Q: What surface does the nanobody cover on this PIN domain-containing protein from a Micrarchaeota archaeon?

A: Mostly helices and nearby loops, mixing charged and aromatic side chains. All structures and outcomes here are computed, and none is confirmed by experiment.

Q: Numbering runs sequentially along each chain, with no antibody scheme. The target is: MRKVLLDTNFLLVPYQFKVDIFTQVEELLEQAHAFIVPSGVIRELENLAKGKGKEGAAARFGIKLIRHHNPEKVESSGNVDDWILSYAKETGAIVATNDRKLRVKLKKNNVKVISLLSRSRVGVV

The starting binder is: QVQLQESGGGLVQAGGSLRLSCAASGSSIRDLLVGWYRQAPGKQREFVAISVEEDTIYAGSVKGRFTISRDNAKNTVYLQMNSLEPEDTAVYYCNVYVGSPSYWGQGTQVTVSA

Predicted complex (target, then binder):
């Protein structure tokens, strides 16, 4: 079963762009997969959720989606980007992120990356 | 297992309204993530509306015209569609997420004539 690791900025997409990332990833992969959310990502979402603006609203919506999709939660430590890269290299997990710096590092290490490609679609980059 | 059955589709003139229903059986939808999707000929399936807890989001193309709702007593999800346009012509699917995998109905055809 292929694992898909969700980064903070990717979990903001459903509210920000009105895109169902879970269904789109399901269609994109065509096969069984499991979503993973690192504890550092959850903490980042919780901090953003305290804000009053659009980003705070997006984070609160993302937390509700996580609660209902109930992805596997994995304990992470240290710098979130470094941990994500290390985890993906070790496990072969796909990383879903919109962070350009992280994406460059992941691609250099032959990690498959899913990102928002347009205002309405996610895809492999 | 959850089984979903959509109904309420049909032929309607532009500017008209339809109400789609999605009756669920096998499990309660009370606290589940539910949604409506559609697929027009030759296009990819697209999201229409998602309801989770007290929140909803709508695709930009339907915002202000469509409303998702549910009746927990009837174990049914609804999509009220107003101000219909020919571009809304598609097969409409309901979806309920209870973990992996999600459950889909078989779809109901909506056709909007000019």
């Amino acid at each position: 079963m292929r694992k898909v690791l969700l980064d903070t900025n990717f979990l903001l997409v459903p509210y920000q762009f009105k895109v169902d990332i879970f269904t789109q990833v399901e269609e994109l992969l065509e096969q069984a997969h499991a979503f993973i959310v690192p504890s550092g990502v959850i903490r980042e979402l919780e901090n953003l959720a305290k804000g009053k603006g659009k980003e705070g609203a997006a984070a609160r919506f993302g937390i509700k989606l996580i609660r209902h999709h109930n992805p596997e939660k994995v304990e992470s430590s240290g710098n979130v980007d470094d941990w994500i890269l290390s985890y993906a290299k070790e496990t072969g997990a796909i990383v879903a992120t919109n962070d350009r710096k992280l994406r460059v590092k992941l691609k250099k290490n032959n990690v498959k990356v899913i990102s928002l490609l347009s205002r309405s679609r996610v895809g492999v980059v | 297992q959850v089984q979903l059955q959509e109904s309420g589709g049909g032929l309607v003139q532009a500017g008209g309204s339809l109400r789609l229903s999605c009756a669920a059986s096998g499990s309660s939808i009370r606290d589940l993530l539910v949604g409506w999707y559609r697929q027009a000929p030759g296009k990819q399936r697209e999201f229409v509306a998602i309801s989770v807890e007290e929140d909803t989001i709508y695709a930009g193309s339907v915002k202000g015209r469509f409303t998702i709702s549910r009746d927990n007593a009837k174990n049914t999800v609804y999509l009220q569609m107003n101000s219909l346009e020919p571009e809304d012509t598609a097969v409409y699917y309901c979806n309920v997420y209870v973990g992996s995998p999600s459950y889909w109905g078989q779809g109901t055809q909506v056709t909007v004539s000019a």

Binder D31 hydrogen-bonds through its backbone to target H68, D55 pairs with target K64, Y58 grazes K18, and Y97 lies against H68 and H69. Do D31G, D55S, Y58R and Y97L together loosen the hold?

A: Yes, the predicted hold drops sharply, and no reliable pose emerges. Losing a salt bridge and an aromatic contact may matter, but the four mutations can't be separated.

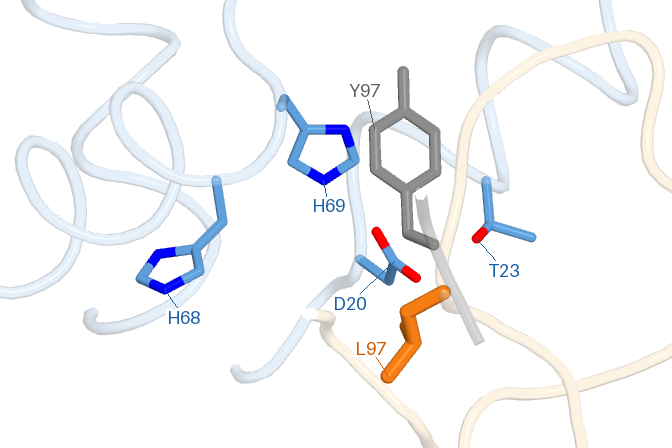
Y97L laid onto the earlier pose near target D20, T23, H68 and H69, with the old side chain gray, the new orange and the target blue. Here and below, any dashes link polar atoms that lie close in one sampled model; a bond that most other predictions lack is treated as absent in the text.

Q: Y97, in CDR3, also hydrogen-bonds to target H69. Does Y97R alone strengthen binding?

A: Yes, predicted binding strengthens, making this the running best. Arginine forms salt bridges with target D20 and E26, hydrogen-bonds to T23 and still touches H69. Its long, positive side chain probably suits this acidic patch.

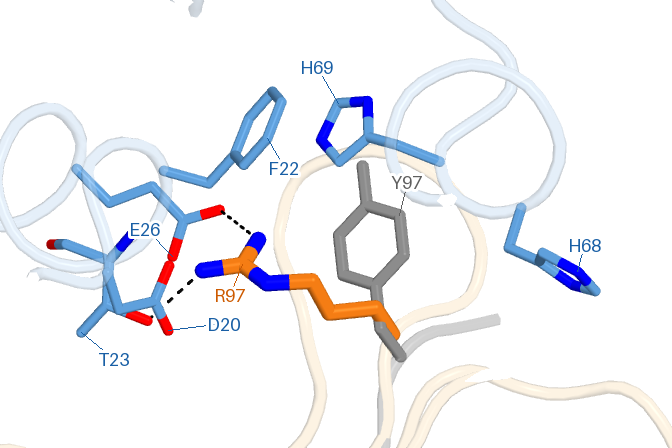
Y97R with target D20, T23, E26 and H69.

Q: D31, in CDR1, meets target H68 through its backbone. If D31N were built, would it beat the running best?

A: Probably not; they'd be even, so D31 stays. The hydrogen bond persists, as expected for one that needs no side chain.

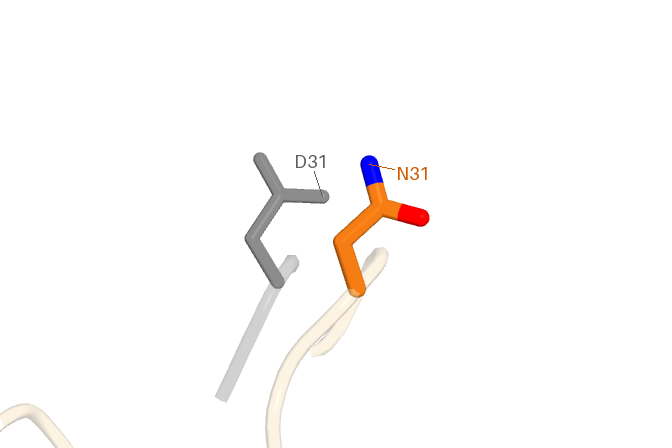
D31N, with no target residue close enough to draw.

Q: G99, in CDR3, just brushes target H69. Does G99R reduce the hold?

A: No, the predicted hold is about the same, and the mutation isn't kept. Arginine only skims target N70, apparently finding no partner for its charge.

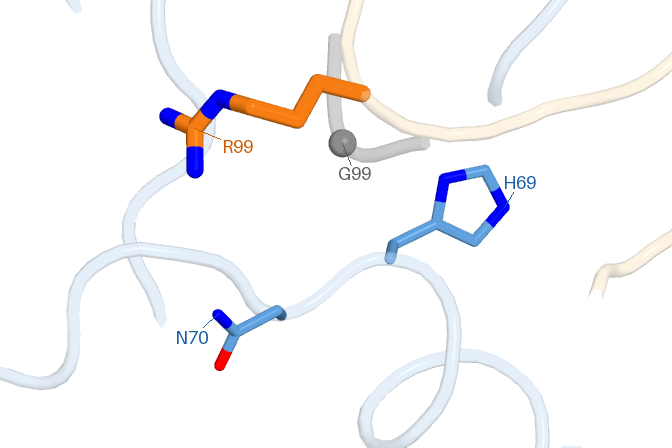
G99R with target H69 and N70.

Q: R97 pairs with target D20 and E26. Does R97L strengthen binding?

A: No, predicted binding gets weaker. Leucine makes only glancing contacts, and new backbone hydrogen bonds to target H69 and E26 from elsewhere in CDR3 don't compensate. The lost charge pairing is the likely cost.

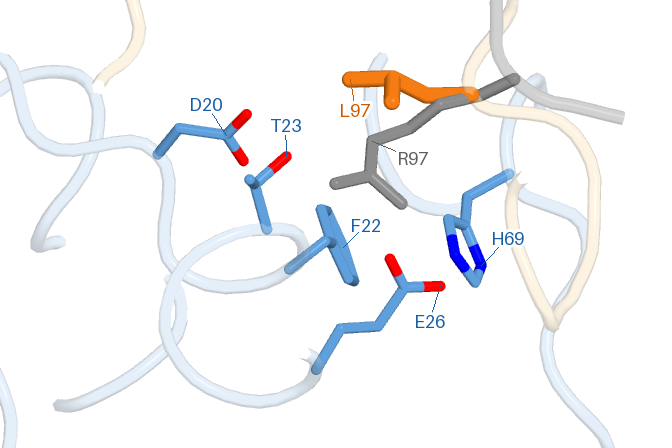
R97L with target D20, T23, E26 and H69.

Q: I50, in CDR2, rests on target D20, while S102, in CDR3, grazes E26. Would a variant with I50V and S102R beat the running best?

A: Probably not; it would fall short. R102 reaches target T23 and pairs with E26, but V50 loses the packing on D20. That loss, or competition with binder R97, may outweigh the new salt bridge.

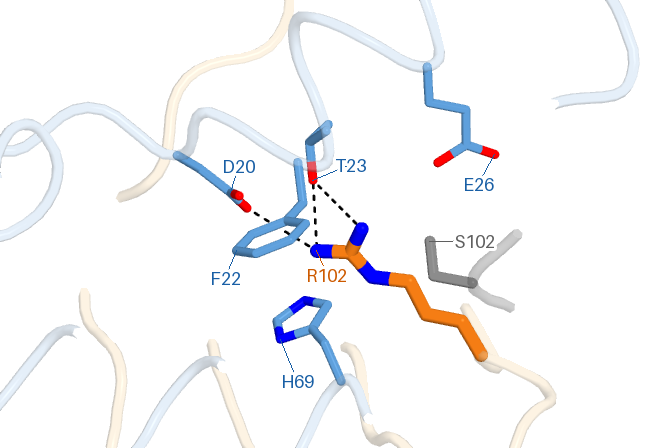
S102R with target D20, T23 and E26.

Q: Near I50 and its contact with target D20, binder V52 nestles against target F61, K64 and H68. Do I50N and V52L reduce the hold?

A: Yes, the modelled hold is far weaker, with no dependable pose. Asparagine gives up nonpolar packing and leucine may crowd a snug site; either could be responsible.

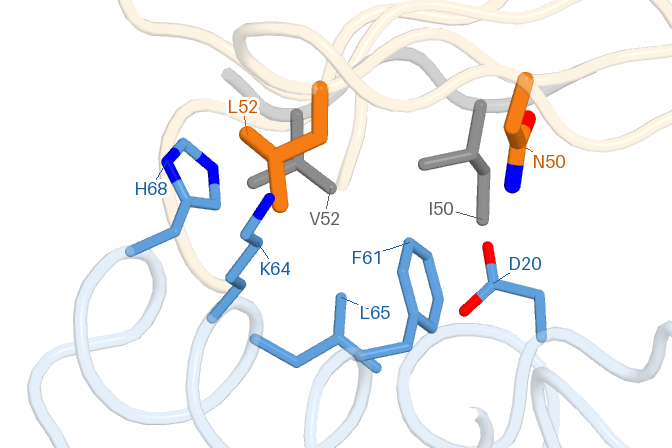
V52L and I50N with target D20, F61, K64 and H68.

Q: E53, in CDR2, pairs with target R67, hydrogen-bonds to H68 and leans on K64. Does E53Y strengthen binding?

A: No, predicted binding is much weaker and the pose becomes uncertain. This basic patch probably favors a negative charge over a bulky, neutral ring.

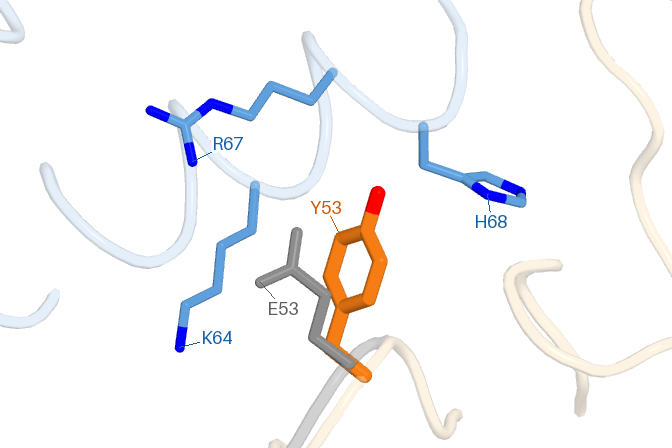
E53Y with target K64, R67 and H68.

Q: Binder E53, E54 and R97 form salt bridges with target R67, K64 and the D20/E26 pair, respectively, and S100 touches target H33 and F35. Would E53V, E54V, R97L and S100T together beat the running best?

A: Probably not; they'd fall far short, with no trustworthy pose. Removing three charged side chains is a plausible cause, though their shares are unknown.

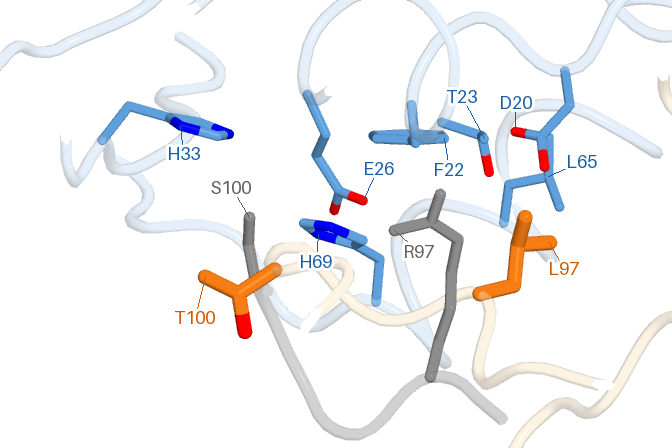
R97L and S100T laid onto the earlier pose near target D20, E26, H33 and H69.

Q: Binder L33 sits against target L65, E54 pairs with K64, I57 covers P14 and F61, and R97 engages the acidic patch. Do L33F, E54N, I57L and R97Y reduce the hold?

A: Yes, greatly, by prediction, and no convincing pose remains. Undoing the arginine at 97 probably contributes, and phenylalanine may be too large at 33.

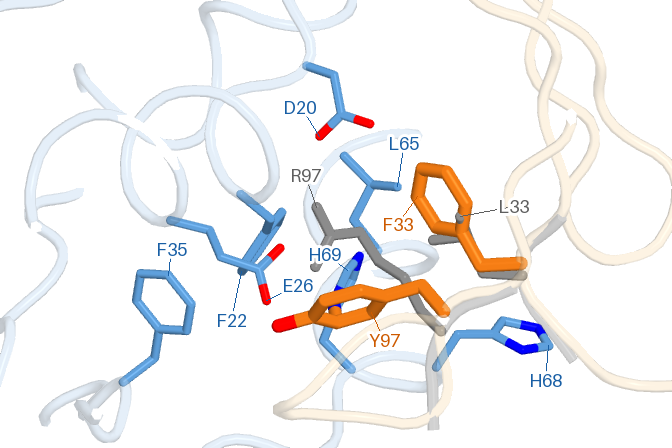
R97Y and L33F with target D20, E26, L65 and H68.

Q: S100, in CDR3, hydrogen-bonds to target H33 and touches F35. Does S100G strengthen binding?

A: Yes, predicted binding improves, and this becomes the running best. G100 makes a backbone-to-backbone hydrogen bond with target H68, and binder E53 gains a backbone hydrogen bond to K64. Glycine's flexibility may let the loop settle differently.

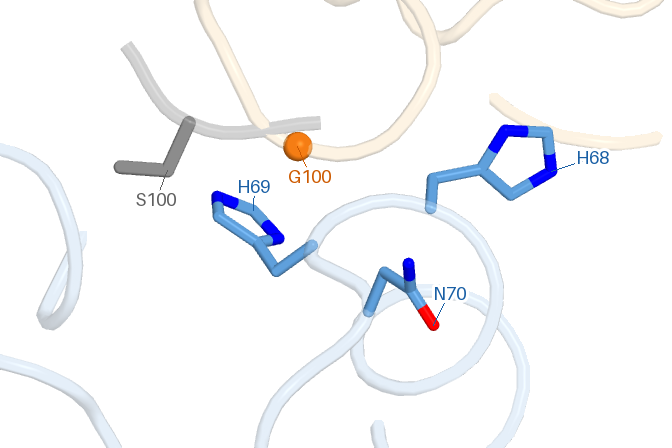
S100G with target H68, H69 and N70, the old binder laid onto the new pose.

Q: L33, in CDR1, now presses on target H68. If L33T were built, would it beat the running best?

A: Probably not; it would fall well short. Threonine hydrogen-bonds to target H69, but both recently gained backbone bonds vanish. A short polar side chain seems a poor substitute for leucine's packing.

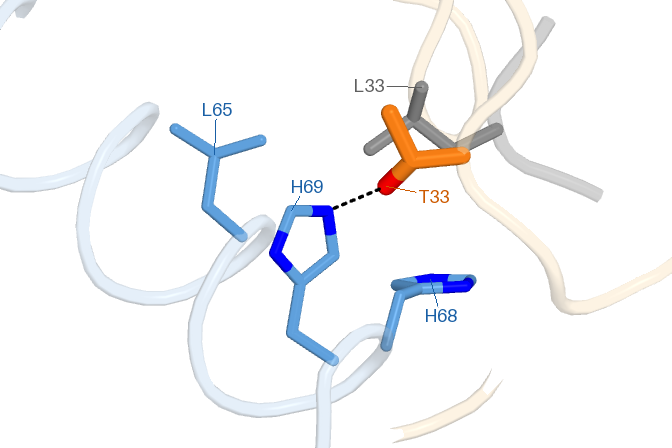
L33T with target L65, H68 and H69.

Q: V52 contacts target F61, K64 and H68, and I57 contacts P14 and F61. Do V52Y and I57M reduce the hold?

A: Yes, the computed hold falls steeply, leaving no reliable pose. Both variants enlarging binder position 52 fare badly, suggesting limited room, though neither changes it alone.

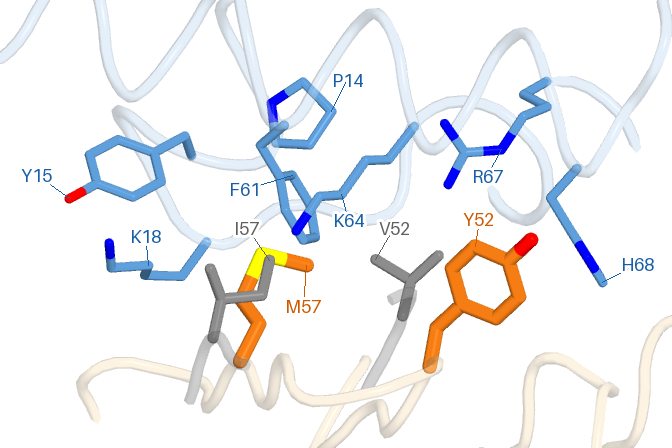
I57M and V52Y with target P14, F61, K64 and H68.

Q: Binder L32 and G99 graze target H68, I57 lies on P14 and F61, and R97 engages E26 and H69. Do L32N, I57L, R97G and G99N strengthen binding?

A: No, predicted binding gets weaker. L57 reaches target Y15, K18 and F61, and the asparagines remain peripheral. G97 makes no lasting contact, so losing arginine is the likeliest explanation.

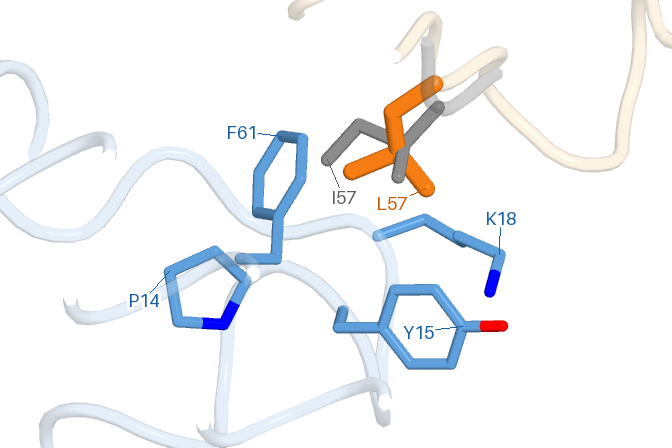
I57L with target P14, Y15, K18 and F61.

Q: L32, in CDR1, only skims target H68. Would L32D beat the running best?

A: Probably not; they'd be level, so L32 stays. Aspartate is equally peripheral, which may explain the tolerance, although binder R45 loses a salt bridge with target E27.

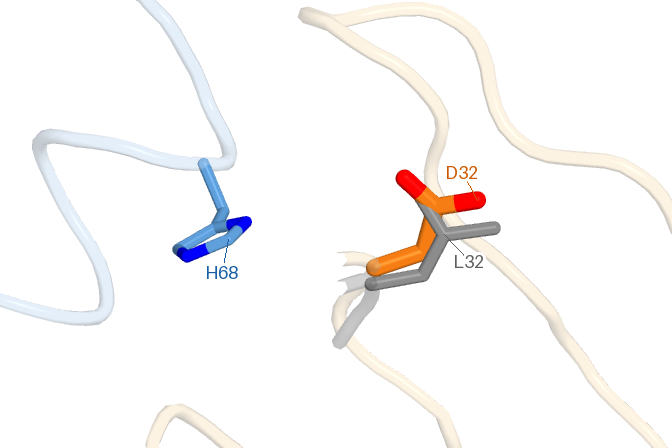
L32D with target H68.

Q: P101 and S102, in CDR3, have no consistent target contact. Do P101R and S102G reduce the hold?

A: No, the predicted hold becomes firmer, giving a new running best. Neither new residue settles against the target. Binder L33 gains packing on target L65, and I57 on K18, while G100 loses its bond to H68. The contacts don't clearly explain the gain; altered loop shape might.

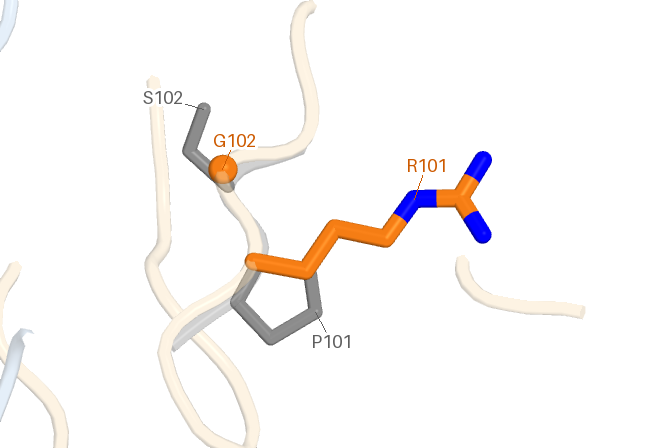
S102G and P101R, with no target residue close enough to draw.

Q: I50 rests on target D20, and G99 brushes N70. Do I50Y and G99Y strengthen binding?

A: No, modelled binding weakens. The tyrosines keep those contacts, but binder V52 loses target K64 and I57 loses P14. A ring at 50 may displace its CDR2 neighbors.

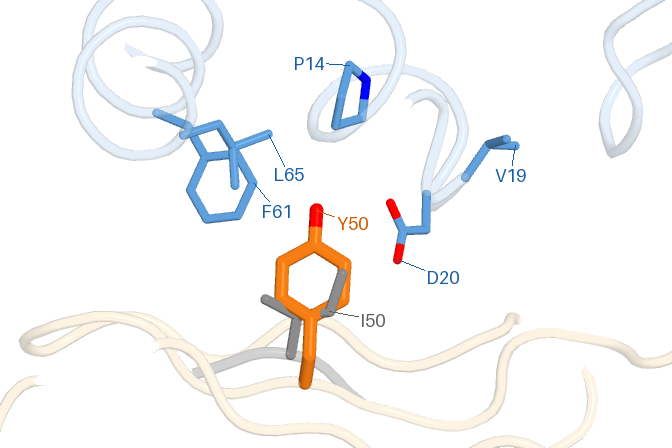
I50Y with target D20, F61 and L65.

Q: Binder R30 and E54 now lack stable contacts, I57 touches target P14, K18 and F61, and G99 grazes N70. Would R30K, E54G, I57L and G99R together beat the running best?

A: Most likely, yes, and all four are kept. L57 adds target Y15 to those contacts, K30 and G54 make no stable ones, and R99 only grazes N70. Broader nonpolar packing may help, but no variant isolates I57L.

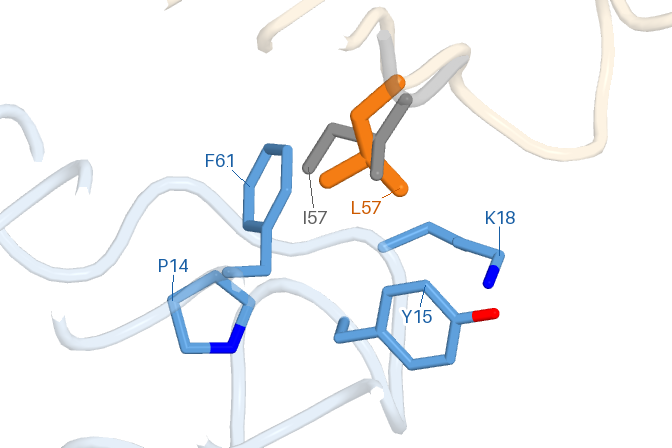
I57L with target P14, Y15, K18 and F61.

Q: Which design is best overall?

A: That last variant, predicted to bind far better than the start, with a confidently modelled interface. It carries R30K, E54G, I57L, Y97R, G99R, S100G, P101R and S102G.

Its sequence is: QVQLQESGGGLVQAGGSLRLSCAASGSSIKDLLVGWYRQAPGKQREFVAISVEGDTLYAGSVKGRFTISRDNAKNTVYLQMNSLEPEDTAVYYCNVRVRGRGYWGQGTQVTVSA

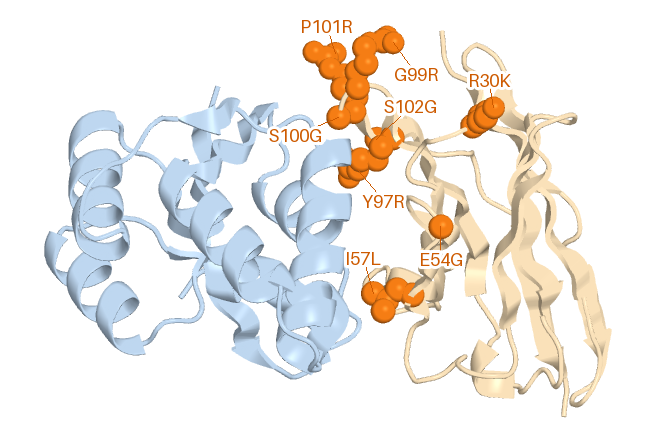
The final complex, target pale blue and binder pale orange, with side chains that differ from the start as orange spheres.

Q: What does this target want from a binder?

A: The predictions favor matched charges around a nonpolar center. That means arginine at binder 97 for target E26 and H69, and glutamate at 53 for target R67. Between them, they favor leucine at binder 33 against target L65 and H68, and compact valine at 52 against F61, K64 and H68. Leucine at binder 57 covers target P14, Y15, K18 and F61, and glycine suits binder 100.

Binder D55 also pairs with target K64. The framework adds contacts that no variant tests: Y37 and F47 on target D20, Q44 and R45 on R121, and W104 on T23.

The predictions argue against leucine at binder 97, tyrosine at 53 and threonine at 33. Enlarging 52 or replacing I50 also looks risky, though that evidence comes only from combined mutations.